Improving a minibinder against a Greek key domain protein

The target is a beta/gamma crystallin 'Greek key' domain-containing protein from Strophariaceae.

Target sequence: MHFTTKFSSLLLAIAASAFPAQAAVVSRHELAELSVVFFDDVSLTGASFSPDSLVQGVCNTLPGTWLDRAESVKVGPGFACTFFEFQGCEGPGTSLSGTVNELPMPSLYDNTESFSCNKQI

Starting binder sequence: QQQAQELFRKFRNPRLQRRLRRFLRRIQQRMQGQKGKGAQQRRQRLLQELEPQMERKQAYLEKLAKQ

Folding the sequences together gives this model.
Amino acid sequence: MHFTTKFSSLLLAIAASAFPAQAAVVSRHELAELSVVFFDDVSLTGASFSPDSLVQGVCNTLPGTWLDRAESVKVGPGFACTFFEFQGCEGPGTSLSGTVNELPMPSLYDNTESFSCNKQI
Amino acid sequence: QQQAQELFRKFRNPRLQRRLRRFLRRIQQRMQGQKGKGAQQRRQRLLQELEPQMERKQAYLEKLAKQ
């Protein structure tokens, strides 16, 4: 047994079987999973929202209940995300990574509407 | 205080109202325990920086409402 896969992130992309890594379970050696969690208060408190199915380099507009609401964010290890004040990643963006206990004022604090993320190499 | 009241009158959209309330709350928390001219000047600058950004968001929201 020499590997474990986080199949949830890959399985949808490969409907074909199937390869069937049948014989083996991928070790959970860190394939860092792209993630970001938004919080409606500072220091990762309050209600939270974690978008599903993120793809590197792809713009994500936040759902209506989260527009202009986030005050802190947590970006998954190994990634940085650029955050924007308008939908569709319009205008200047601010790149942030890791734990952001307070989004920058006045540009993003209770003012973020979209974002995109990329792996930090 | 008069500066904040003017902003509330200017920006009537509910999302902008909520944003202004939360922005002021956070500024007040940062300034807690700080008195004097320096703290008031920082508060005033932050509100001055906020206003044009709220104007841009208001124009943006109005544009979206026309689509």

All structures here are models, and every effect on binding is a computed estimate that no experiment has tested.

The first variant, R15F/K57F/Y60M, scores far below the starting binder, which serves as the baseline. Originally, binder R15 and K57 both form salt bridges with target D68 and E113, while binder Y60 rests against target F86 and Q87. The variant cannot be placed reliably, but its nonpolar side chains probably leave that acidic patch without partners.

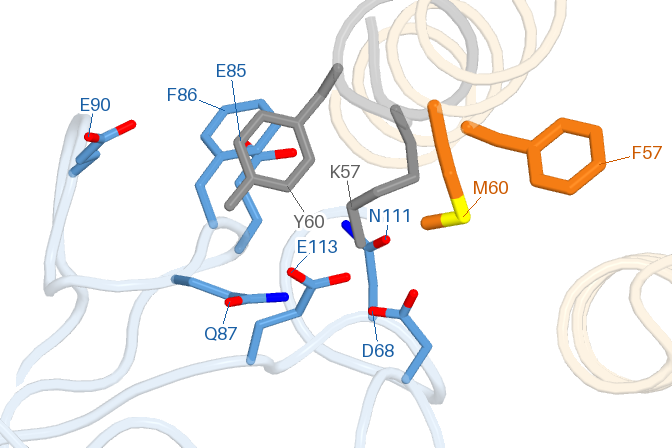
K57F/Y60M is overlaid on the baseline pose near target D68, F86, Q87 and E113, with old side chains gray, new ones orange and target residues blue. Here and below, any dashes link polar atoms that lie close in one sampled model; the discussion ignores those that don't recur across predictions.

R15G/R18K/R26T is predicted to diminish binding greatly. Binder positions 15 and 18 lose steady contact. Binder T26 still lies against target M105 and Y109, but lacks the arginine's salt bridges to target D41 and E71. Losing charge pairs at separate sites is a plausible cause, and glycine may also weaken the helix.

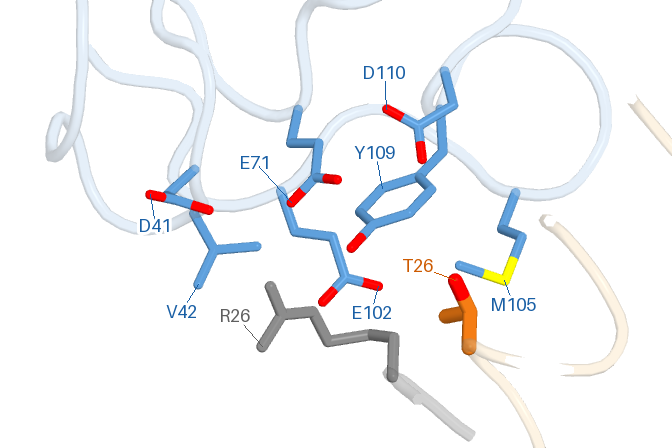
R26T is shown with target D41, E71, M105 and Y109.

R19S/R26Y/L50F is computed to be strongly unfavorable. Binder Y26 hydrogen bonds to target E102 in place of the old salt bridges, and binder S19 trades contacts with target P106 and N111 for a backbone hydrogen bond to D110. Binder F50 only grazes the surface. The new contacts apparently fail to repay the losses.

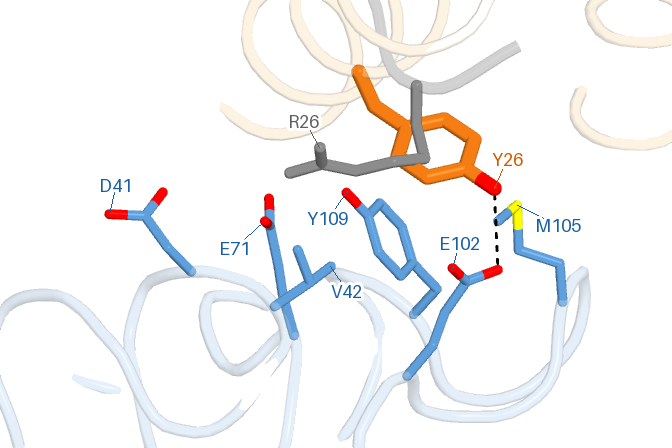
R26Y is shown with target D41, E71, E102 and Y109.

Next, R26F/Q53Y/R56M scores far below the baseline. It removes the charges that pair binder R26 with target D41 and E71, and binder R56 with target E85. No dependable pose emerges, so what the new side chains do is unknown.

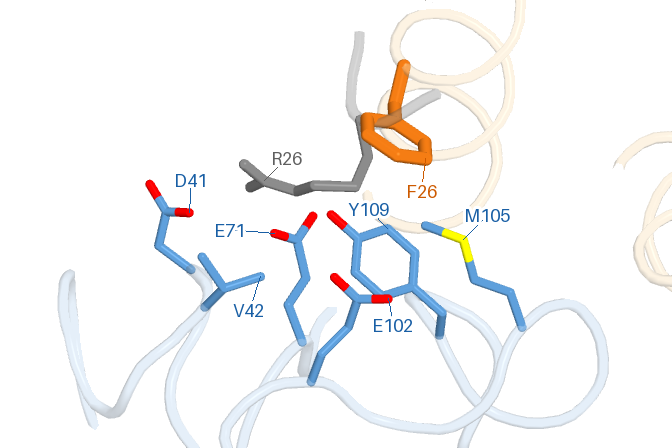
R26F is overlaid on the baseline pose beside target D41, E71, M105 and Y109.

R43K/E49A/Q53V is predicted to boost binding greatly and becomes the baseline. All these positions lie in binder helix 3: V53 sits against target P106 as the glutamine did, A49 only brushes that proline, and K43 makes no lasting contact. Binder R19 also gains a hydrogen bond to the backbone of target D110. The contacts change too little to explain the gain. Valine may better suit the nonpolar proline ring, and removing a glutamate may ease the approach to an acidic target, but neither effect is isolated.

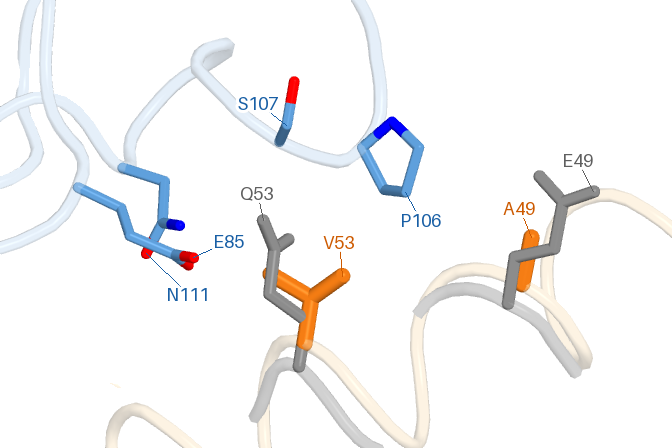
Q53V/E49A is shown with target P106 and S107.

R25K/R26E/V53I is predicted to be very harmful. Binder E26 gives up the arginine's salt bridges and brings a negative charge close to target E102, which suggests repulsion on top of lost attraction. Binder K25 has no steady partner, while I53 keeps the contact with target P106.

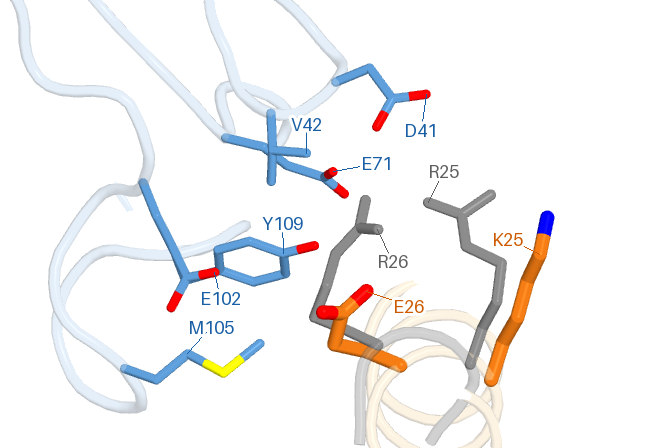
R26E/R25K is shown with target D41, E71, E102 and M105.

With F23Y/K57F/Y60N, the design scores far below the baseline. Binder K57 normally joins its salt bridges with hydrogen bonds to target E85 and N111, a network that phenylalanine cannot supply. As in the first variant, replacing binder K57 and Y60 together leaves no trustworthy pose, though their effects cannot be separated from that of F23Y.

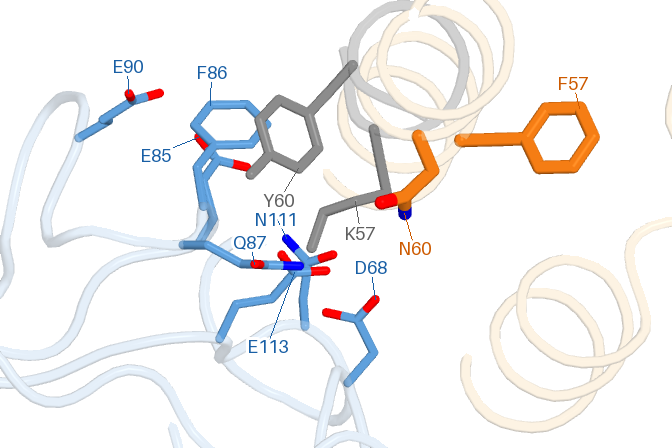
K57F/Y60N is overlaid on the baseline pose near target D68, F86, Q87 and E113.

Q1S/R19I/L46W is computed to be favorable and is carried forward into the baseline. Binder I19 gives up the arginine's hydrogen bonds to target P106, Y109, D110 and N111, and leans on target D68. Binder W46 reaches target M105, where the leucine had no steady contact, and binder V53 now also meets target S107. Binder S1 stays out of the interface. The added packing may outweigh the lost hydrogen bonds, although no single substitution can take the credit.

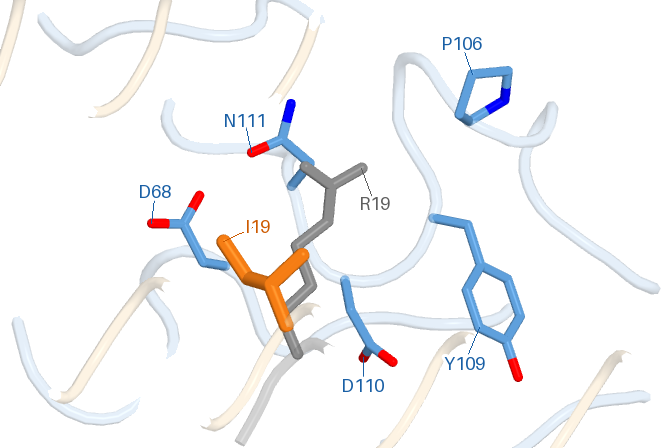
R19I is shown with target D68, P106, D110 and N111.

F23I/R30E/R56W is predicted to diminish binding sharply. In the baseline, binder F23 covers target M105 and P106, binder R30 pairs with target E102, and binder R56 pairs with target E85 while lying along F86 and P92. The variant's placement is uncertain, but reversing one charge and removing another probably suits this acidic surface poorly.

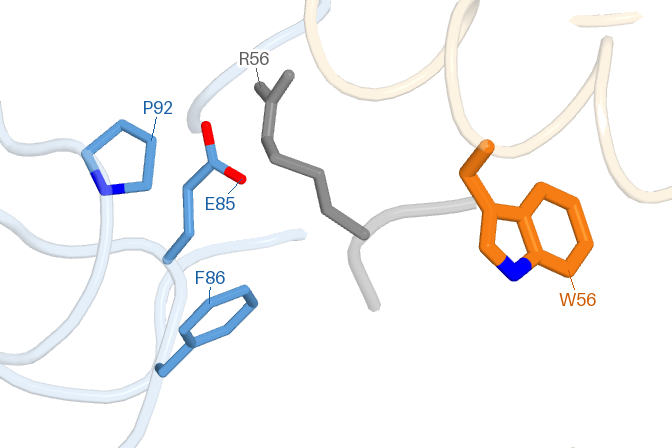
R56W is overlaid on the baseline pose beside target E85, F86 and P92.

Q3K/F8R/R30I is predicted to be harmless but no better, so the baseline stays. Binder positions 3 and 8, in helix 1, do not engage the target. Binder I30 loses the salt bridge to target E102, and binder R26 takes it over, leaving target D41 and E71. The charge at position 30 thus appears dispensable, at least in this combination.

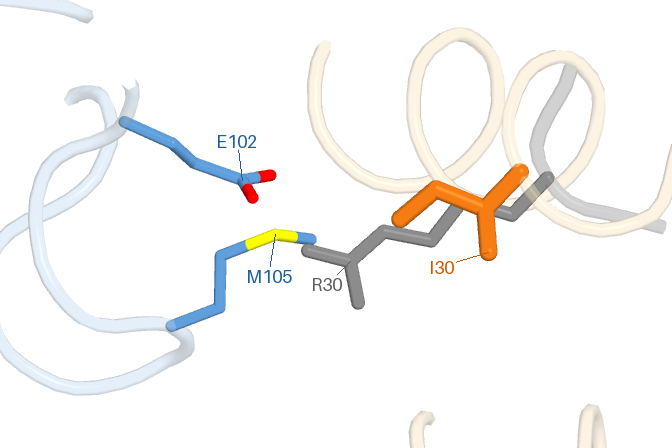
R30I is shown with target E102 and M105.

R30Q/V53E/E55Q is computed to be highly unfavorable. Binder position 30 again loses its salt bridge and R26 switches to target E102, a rearrangement the previous variant tolerates. Binder Q55 has no steady contact. Suspicion therefore falls on binder E53, which still touches target P106 and S107 but puts a negative charge near target E85.

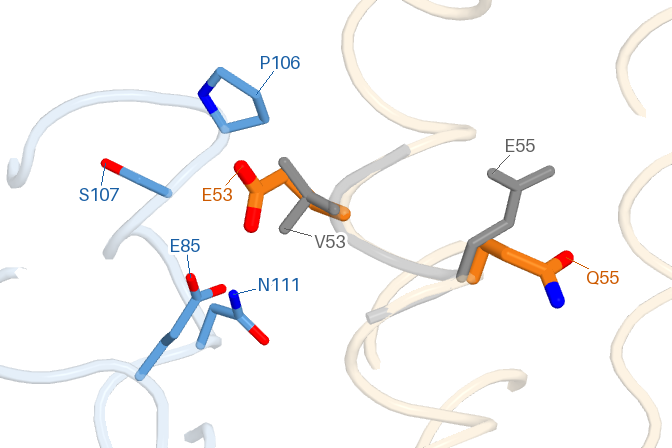
V53E/E55Q is shown with target E85, P106 and S107.

F23R/I27Y/R30N scores far below the baseline. Binder R23 abandons the phenylalanine's packing against target M105 and P106, neither Y27 nor N30 of the binder holds a contact, and the pose shifts. Even on an acidic target, a positive charge seems a poor replacement for a ring that covers a nonpolar patch.

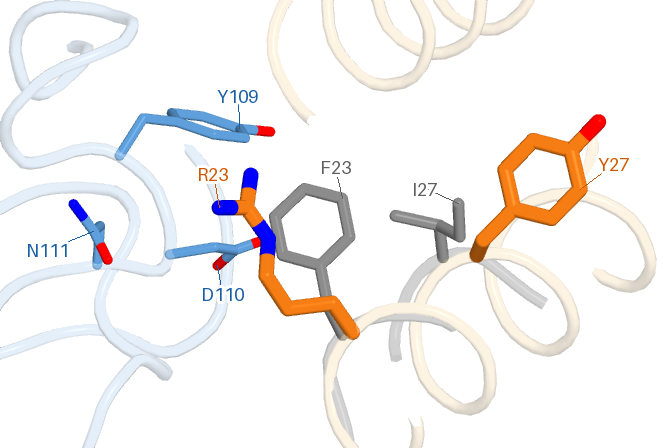
F23R/I27Y is shown near target Y109, D110 and N111, with the old binder overlaid on the new pose.

F23I/R30P/A49I is predicted to be harmful. Binder I23 keeps target M105 but exchanges P106 for Y109, while binder I49 settles against target P106. Binder P30 has no partner, and R26 again turns from target D41 and E71 to E102. Proline lacks a backbone amide hydrogen and may distort binder helix 2, and losing the aromatic ring could add to the cost.

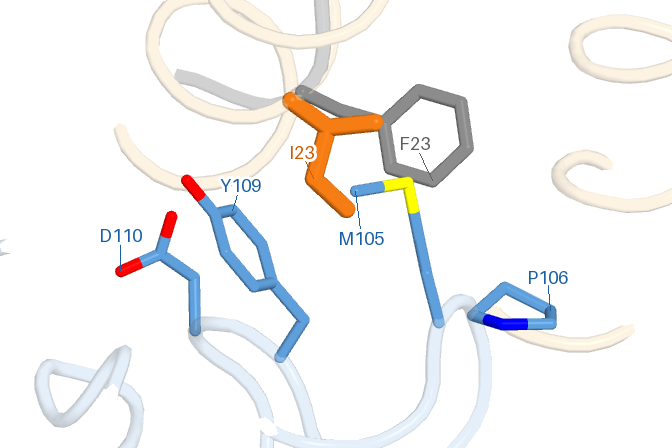
F23I is shown with target M105, P106 and Y109.

I19L/R22E/R26K is computed to be very unfavorable. Binder R22 bridges target D40, E71 and D110, whereas its glutamate replacement faces D110 with a like charge and is probably repelled. Binder K26 stays against target M105 and Y109 but forms no salt bridge, so keeping the charge does not preserve the arginine's contacts here. Binder L19 moves from target D68 to N111.

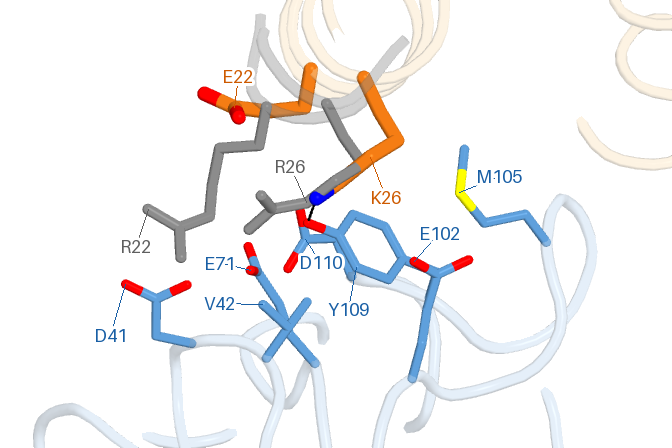
R26K/R22E is shown with target D41, E71, Y109 and D110.

R18E/R26I/R30H scores about level with the baseline and is not kept. The binder shifts: its I26 lies against target Y109 and D110, and its H30 hydrogen bonds to target E102 while touching M105 and Y109. Binder E18 is disengaged and R15 loses its salt bridges, but binder R22 gains hydrogen bonds to the target backbone. These new contacts may compensate, which suggests that R26 is replaceable when the pose can adjust.

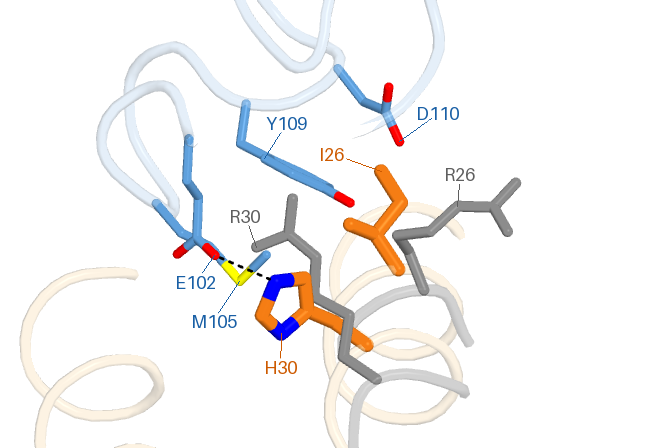
R26I/R30H is shown near target E102, M105, Y109 and D110, with the old binder overlaid on the new pose.

F23M/R26W/Y60L is predicted to diminish binding severely. It removes the binder's aromatic ring over target M105 and P106, its charge beside target D41 and E71, and the tyrosine that hydrogen bonds to the backbone of target Q87. With no reliable pose, the loss cannot be assigned among them.

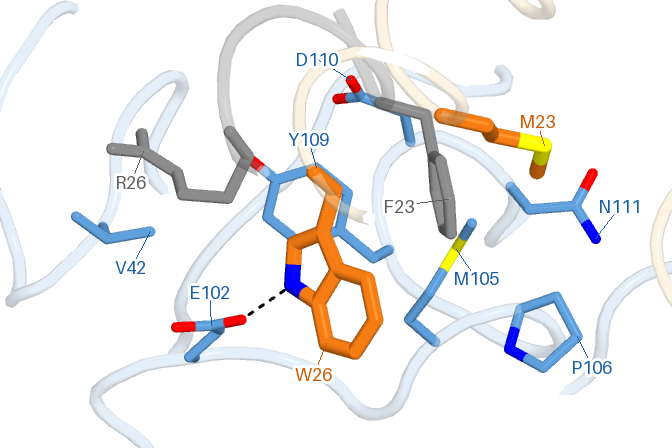
R26W/F23M is shown with target V42, M105, P106 and Y109.

The best design overall combines R43K/E49A/Q53V with Q1S/R19I/L46W. It scores far above the starting binder, and its interface is predicted with confidence.

Final binder sequence: SQQAQELFRKFRNPRLQRILRRFLRRIQQRMQGQKGKGAQQRKQRWLQALEPVMERKQAYLEKLAKQ

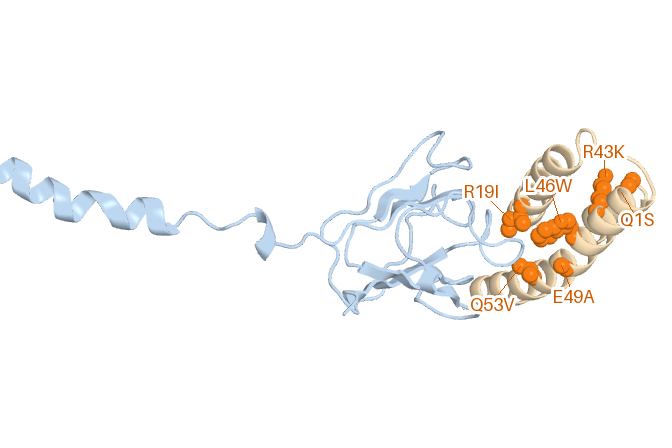
The final complex has the target in pale blue and the binder in pale orange, with side chains that differ from the start as orange spheres.

The predictions favor a binder that meets this target's acidic residues with positive side chains and covers its nonpolar patch. On binder helix 2, that means R15 for target D68 and E113, R22 for target D40, E71 and D110, and R26 for target D41 and E71. On binder helix 3, it means R56 for target E85, K57 for target D68 and E113, and aromatic Y60 for target F86 and Q87. Target M105 and P106 appear best served by hydrophobic side chains, here binder F23, W46, L50 and V53.

Binder positions 19 and 30 can accept isoleucine, whereas replacing R26 is tolerated only in a shifted pose that also carries E18 and H30. Since substitutions come in groups, these preferences remain inferences. The predictions argue against acidic residues at binder positions 22, 26, 30 and 53, a charge at 23, proline within helix 2, and replacing K57 and Y60 together.